Mutations in a minibinder against a bacterial Roadblock/LAMTOR2 domain-containing protein

Target sequence: MTFSELVQKLQKDYGLEAALVVTTDGLVVDAATASGTEIDAEAIAANAVSGLLMLEALGQEFASTPRQAIIEFDRHLVLVAPLDQDTALVLVAAGSANLGRLRLAVRRLGTLTSEATPSVSA

Starting binder sequence: DKVKIEIYEGYRITARLVELDGQLHVRQRIYDPDGKLKAKKLFKLPAINRKPLKRMGLSDDEAERVLDKYSPRALQRVIRLGKKTVRQLIKQ

Folding the sequences together gives this model.
């Protein structure tokens, strides 16, 4: 499957404002956004990935890397999780979203995303 | 530094830094062993876009130095993502 199919499914199934795959340098790989959203999802995703990379220093004490980071704002939730060495998933949801359901959805993606590829054209 | 090219499984993967409509992108193209274009993609790079850097107060010189630092890594990641695409093309 493609990253585009992944983010479209997540955006629809969980009513997200946005779902994105980005590189760890902030390049947008594939994205799905809700109609009419006024948030700048691409800027949010790039900043979220930068934040995740800064949090990797915390993992040095545990000899591990962060599995997920969740940031709660007044009216939004942002979840960022590494997918592989080059990419991360960023989800933007309303603040009322079911956080436990989102967390579980992302954890279930582990092996499914190892074969995922960028959407391309010919 | 503005382009990387790598041969992988006989396919040629190119990644080039380009500016389109005031925003930086990496343009990926993948050619099969016969030289036929099989895949292409644009990756937007909003975090290093010159407009946001200038809004942060960076001069043109400072913004250019930031872009020079990030572009080799971004190009290499696009090459590695291209290898995933080539593996999928071979399976077809």
């Amino acid at each position: 499957m493609t990253f585009s199919e992944l983010v479209q499914k997540l955006q629809k199934d969980y009513g997200l404002e946005a779902a994105l795959v980005v590189t760890t340098d902030g390049l947008v790989v594939d994205a799905a956004t809700a109609s009419g959203t006024e948030i700048d999802a691409e800027a949010i995703a790039a900043n979220a990935v930068s934040g995740l990379l800064m949090l990797e220093a915390l993992g040095q004490e545990f000899a591990s890397t962060p599995r997920q980071a969740i940031i709660e704002f007044d009216r939004h939730l942002v979840l960022v999780a590494p997918l592989d060495q080059d990419t991360a998933l960023v989800l933007v949801a309303a603040g009322s979203a079911n956080l436990g359901r989102l967390r579980l959805a992302v954890r279930r993606l582990g092996t499914l995303t190892s074969e995922a590829t960028p959407s391309v054209s010919a | 530094d503005k382009v990387k090219i790598e041969i992988y499984e006989g396919y040629r993967i190119t990644a080039r830094l380009v500016e389109l409509d005031g925003q930086l992108h990496v343009r990926q193209r993948i050619y099969d062993p016969d030289g036929k274009l099989k895949a292409k993609k644009l990756f937007k790079l909003p975090a290093i876009n010159r407009k946001p850097l200038k809004r942060m107060g960076l001069s043109d010189d400072e913004a250019e130095r930031v872009l020079d630092k990030y572009s080799p890594r971004a190009l290499q990641r696009v090459i590695r993502l291209g290898k995933k695409t080539v593996r999928q093309l071979i399976k077809q």

The binder's strand 4 and following loop lie against target L27–D30, E42 and the tail at P118–S121. Its helix 2 meets target D25, D84, D86 and the same tail. All structures and binding effects here are computed, not measured.

Trial 1. A39→N (strand 4), L81→R and T85→Q (helix 2) replace residues packing on target P118 or V120, while K44→N (loop) removes a salt bridge to target E42. With these mutations, predicted affinity falls sharply. No reliable binding arrangement emerges, perhaps because polar groups suit the tail's nonpolar side chains poorly.

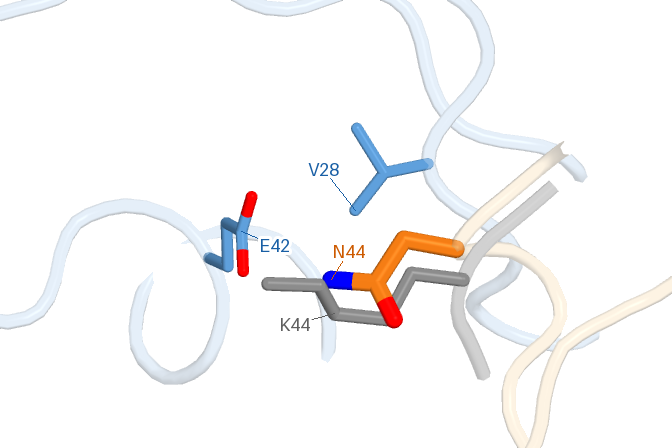
K44→N, overlaid on the earlier pose, near target V28 and E42, with the old side chain gray, the new one orange and target residues blue. Only one of the repeated predictions is pictured each time, with dashes for its possible hydrogen bonds; the text follows the consensus of the predictions, so the two can differ.

Trial 2. R77→T (helix 2) removes salt bridges to target D25 and D86, T85→V alters a contact with target V120, and D34→N changes a loop residue without steady contacts. The change is predicted to be about neutral for binding and is not kept. T77 packs on target T23 and hydrogen-bonds to target D25, and V85 adds target P118, possibly offsetting the lost charge pairs.

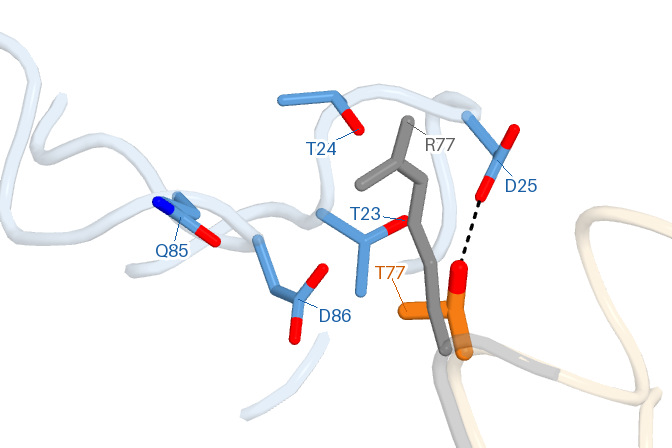
R77→T with target T23–D25, Q85 and D86.

Trial 3. K38→S (strand 4) shortens a residue grazing target S121 and A122, and T85→H replaces the threonine on target V120. Binding-wise, the variant is predicted to be impaired. H85 only brushes target T117 and V120, suggesting that a polar ring fits poorly here.

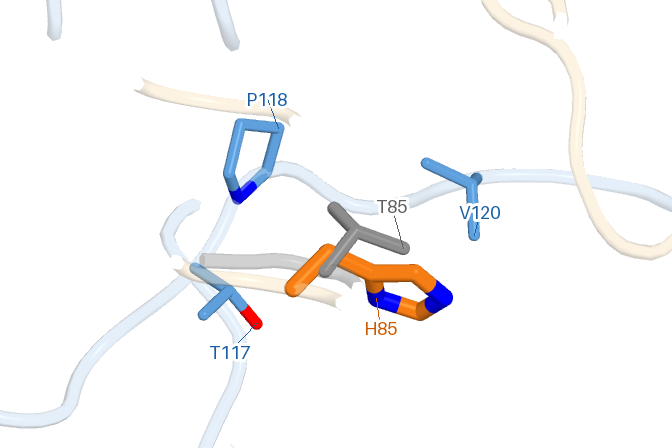
T85→H with target T117, P118 and V120.

Trial 4. R80→L (helix 2) removes a salt bridge to target D86, alongside K38→Q at the interface edge and A47→G in the loop, where alanine has no steady contact. The predictions class this mutant as strongly affinity-reducing. Its placement is uncertain, but the lost charge pair and a more flexible loop are plausible causes.

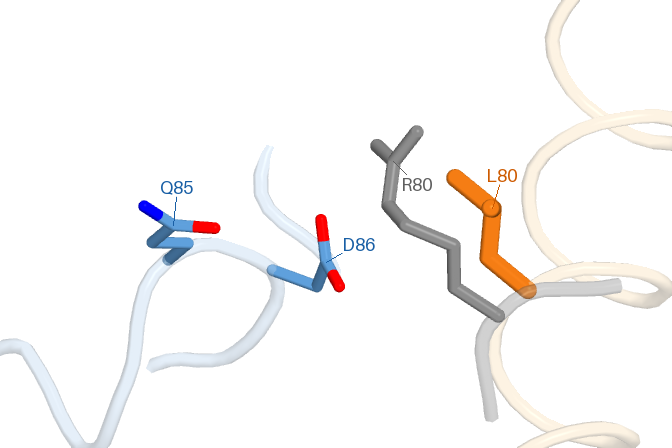
R80→L with target Q85 and D86.

Trial 5. L45→N and P46→K replace loop residues packing on target L27 and on target V28 and E42, respectively. A74→H (helix 2) enlarges a residue grazing target D25 and L27. We would expect this variant to bind more strongly than the running best, which it replaces. K46 forms a salt bridge with target E42 and a backbone hydrogen bond with target G26, probably using the amide hydrogen that proline lacks. N45 still packs on target L27, while H74 has no steady contact.

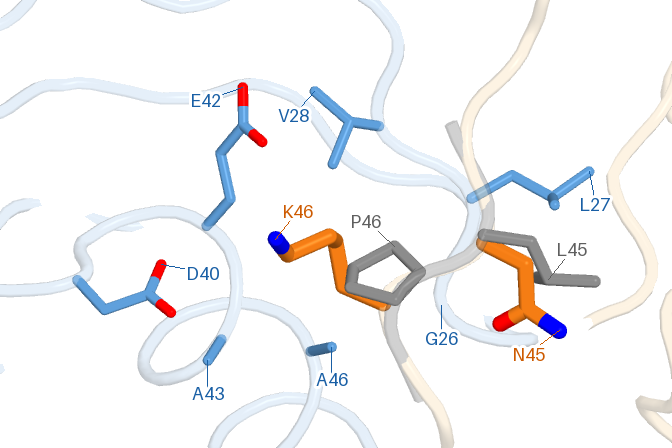
P46→K and L45→N with target G26–V28, E42 and A46.

Trial 6. R77→T and T85→V return without D34→N, again replacing the residues paired with target D25 and D86 and packed on target V120. With this pair, predicted affinity rises, and both are carried forward. The new contacts resemble those of trial 2, and binder H74 now hydrogen-bonds to the target D25 backbone. Valine's extra methyl plausibly suits target P118 and V120. The contrast with trial 2 could reflect either the mutations from trial 5 or the absence of D34→N.

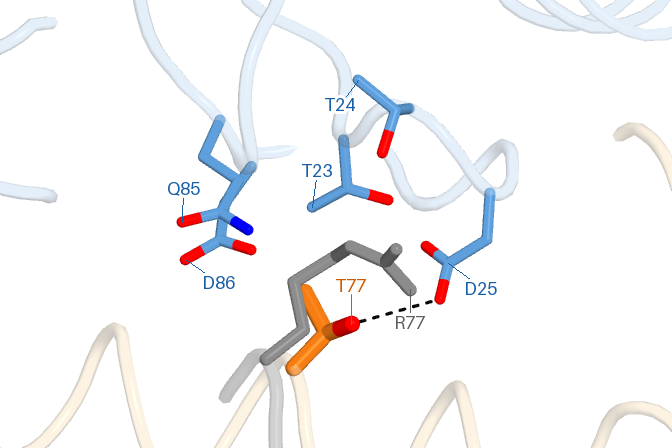
R77→T with target T23–D25, Q85 and D86.

Trial 7. K40→Q (strand 4) alters a residue backbone-paired with target S121. In helix 2, R73→K changes a contact with target D25, and K84→R changes the partner of target D84. The change is predicted to hurt binding. Yet Q40 keeps its pairing, K73 forms a salt bridge with target D25, and R84 adds hydrogen bonds to the backbone of target S114 and A116. These contacts do not explain the decline.

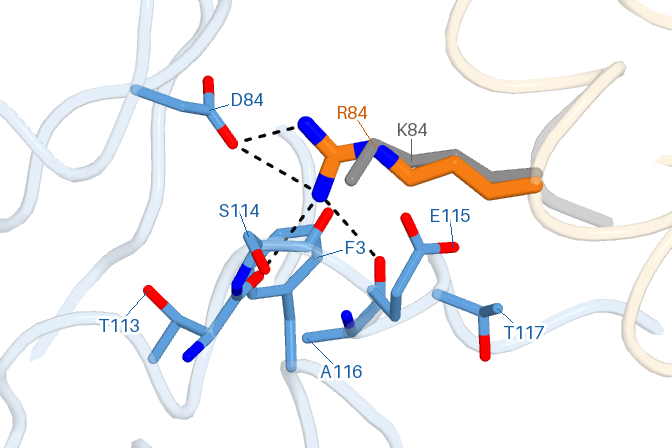
K84→R with target F3, D84 and T113–T117.

Trial 8. N45→D and A47→T alter loop residues packing on target L27 and A46, respectively. T77→S trims the residue on target T23 and D25, and M56→I (helix 1) lies outside the interface. Binding-wise, the variant is modelled as severely impaired. The mutated residues keep their contacts, but binder H74 loses target D25 and binder K46 loses target V28. An added negative charge near an acidic surface may contribute.

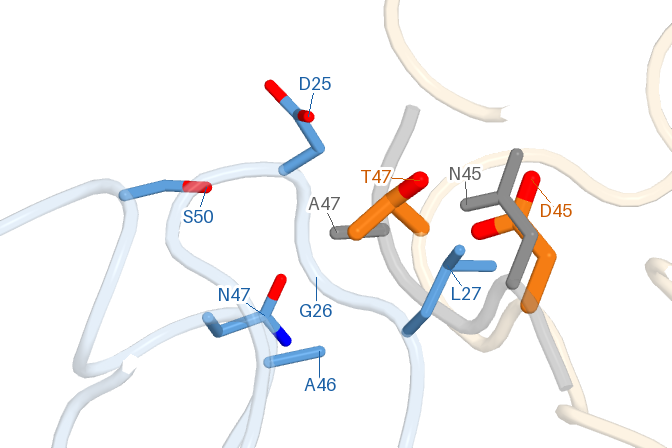
A47→T and N45→D with target D25–L27, A46 and N47.

Trial 9. K41→H (strand 4) replaces a lysine that contacts target V29, D30 and P118–V120. K44→V and K46→L alter residues backbone-paired with target V28 and G26, and H74→W replaces a hydrogen-bonding partner of target D25. This mutant is computed to be strongly affinity-reducing. H41 retains only target V29, and L46 and W74 lose those hydrogen bonds. Histidine probably lacks the reach and charge to join target D30 to the tail.

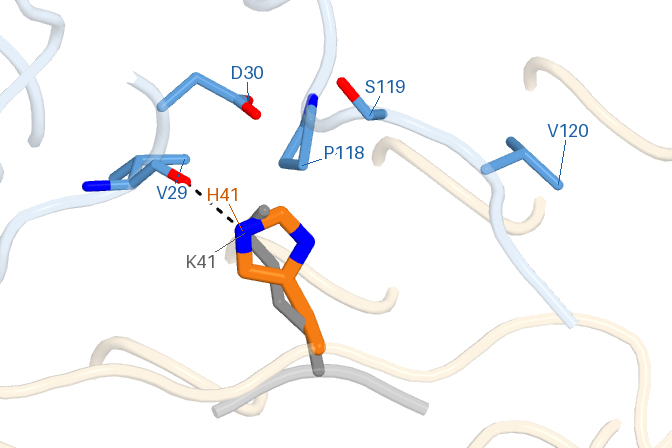
K41→H with target V29, D30 and P118–V120.

Trial 10. K46→Y enlarges the residue against target V28, E42 and A43, and T77→E replaces the hydrogen-bonding partner of target D25. V78→I and Q88→M alter helix 2 residues grazing target L27 and T117. We would expect binding far weaker than the running best's. No dependable pose is found; crowding at position 46 and repulsion between E77 and target D25 are both possible.

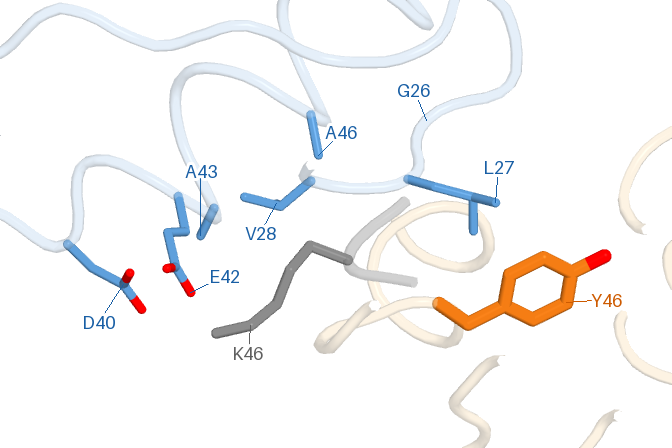
K46→Y, overlaid on the earlier pose, near target G26–V28, E42 and A46.

Trial 11. K40→G, K44→I and K46→W replace lysines backbone-paired with target S121, V28 and G26, respectively, while Q88→N shortens a residue near target T117. With these mutations, modelled affinity falls steeply. G40 and I44 keep their pairing, but W46 loses it, and binder K41 slips off target V120. The bulky indole may displace the loop, and glycine may loosen the strand.

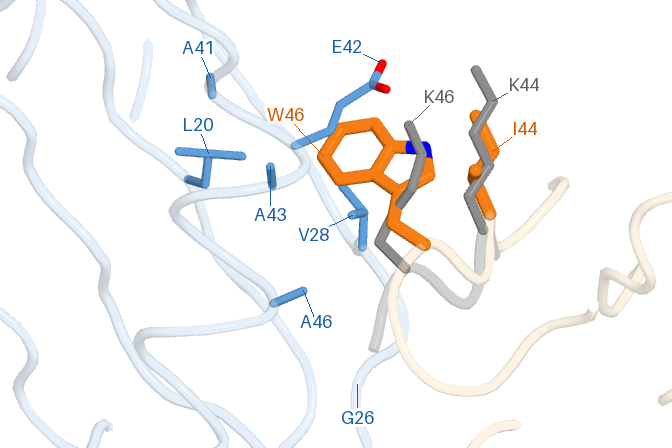
K46→W and K44→I with target G26, V28, E42 and A46.

Trial 12. K84→E reverses the charge facing target D84, and V85→L lengthens the residue on target P118 and V120. The change is predicted to hurt binding greatly. The salt bridge disappears, L85 retains only target V120, and binder K41 loses target P118 and S119. Charge repulsion and altered packing may together unsettle the tail.

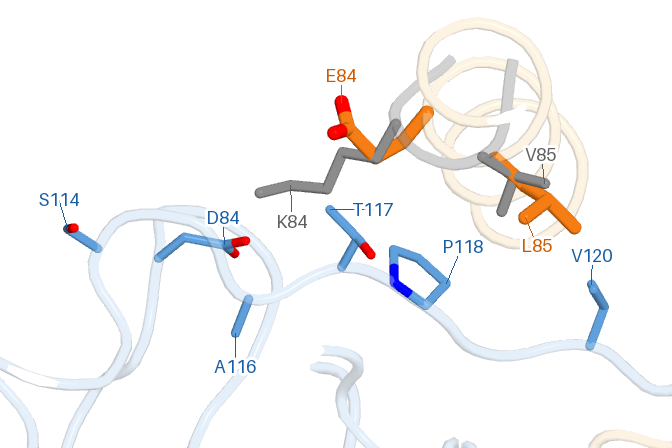
K84→E and V85→L with target D84, T117, P118 and V120.

Trial 13. K46→V shortens the residue on target V28, E42 and A43, and A63→I (helix 2) lies away from the target. R73→K and K84→R again alter the contacts with target D25 and D84. Binding-wise, the variant is predicted to be improved, and it becomes the running best. V46 keeps its backbone bond and packs on target V28, E42 and A46, while binder K44 regains its salt bridge to target E42. R84 keeps target D84 and hydrogen-bonds to the target A116 backbone; K73 only grazes target D25. Compact packing at position 46 may help, but trial 7 also differs at positions 40 and 63, so no single cause is isolated.

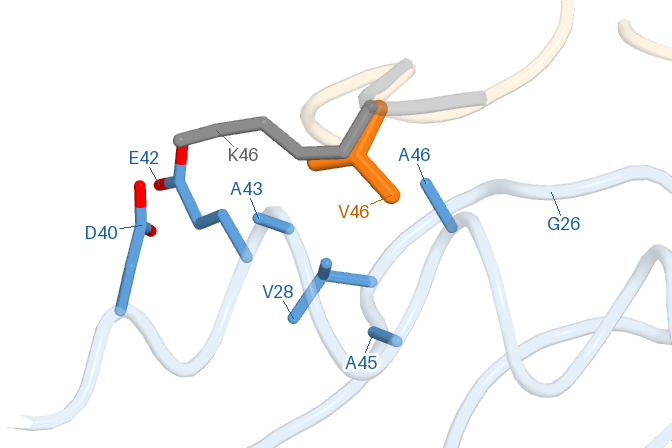
K46→V with target G26, V28, E42 and A46.

Trial 14. K40→E reverses the charge of the residue backbone-paired with target S121. D61→A, S71→M and L75→T alter helix 2 positions without steady target contacts. The predictions class this mutant as affinity-reducing. E40 stays paired, but binder V85 loses target P118 and binder A47 shifts from target A46 to G26. Changes within the binder's fold may be responsible.

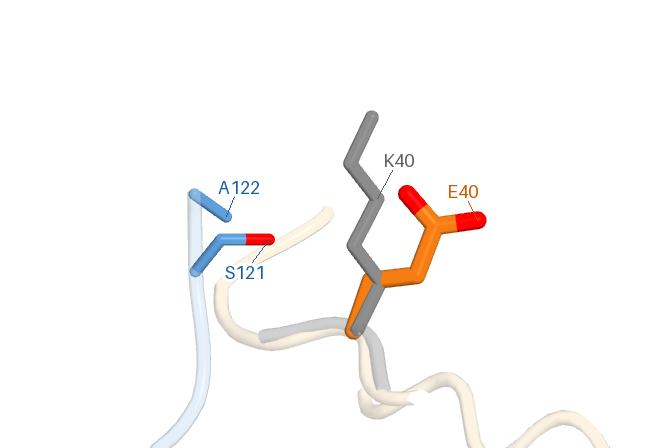
K40→E with target S121 and A122.

Trial 15. N45→S shortens the loop residue on target L27, and Q88→A trims one grazing target T117. We would expect binding weaker than the running best's. S45 makes only glancing contact, and binder A47 leaves target A46, suggesting that serine is too small to seat the loop.

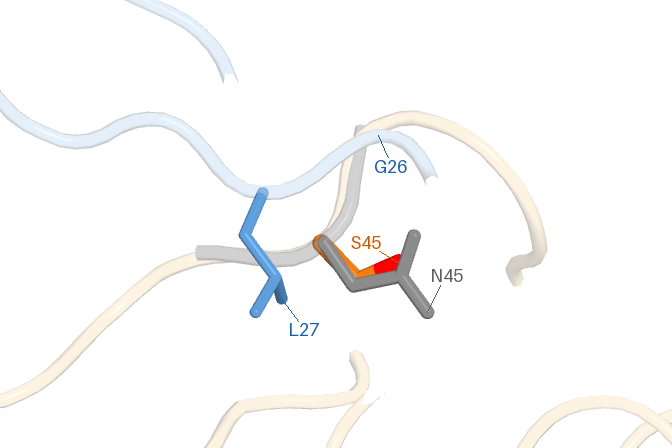
N45→S with target G26 and L27.

Trial 16. K40→E and N45→S again alter the residues meeting target S121 and L27. They accompany K38→R, near target S121 and A122, and R55→K (helix 1), outside the interface. With these mutations, predicted affinity falls. R38 remains peripheral and E40 stays paired, while the loosened contact with target L27 and the loss of target A46 recur, again pointing tentatively to serine.

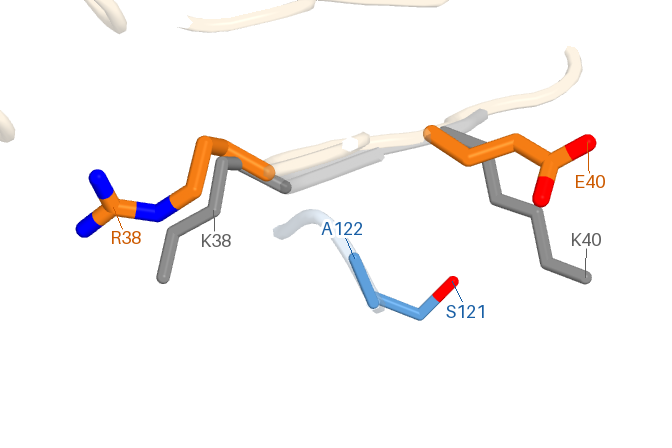
K40→E and K38→R with target S121 and A122.

The best design overall comes from trial 13 and is predicted to bind far better than the start, with a confidently modelled interface. It carries L45→N, P46→V, A63→I, R73→K, A74→H, R77→T, K84→R and T85→V.

Final binder sequence: DKVKIEIYEGYRITARLVELDGQLHVRQRIYDPDGKLKAKKLFKNVAINRKPLKRMGLSDDEIERVLDKYSPKHLQTVIRLGKRVVRQLIKQ

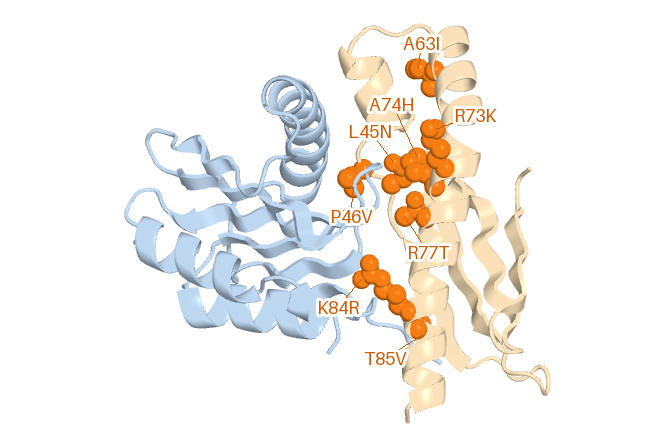
The whole final complex, with the target pale blue, the binder pale orange and side chains that differ from the start as orange spheres.

The predictions favor backbone pairing from binder positions 40, 44 and 46 to target S121, V28 and G26, with a compact, non-proline residue such as valine at 46. They favor nonpolar residues against the target's nonpolar patches: A39, L81 and V85 on target P118 and V120, and V26 and F43 on target L27, which N45 also covers. Positive side chains at binder 41, 44, 80 and 84 match target D30, E42, D86 and D84, respectively, while H74 and T77 hydrogen-bond to target D25.

The predictions disfavor acids at binder 45, 77 and 84, leucine or aromatics at 46, serine at 45, residues larger than valine at 85, and replacing K40, K41 or R80. Every trial combines mutations, so these preferences for individual positions remain inferences.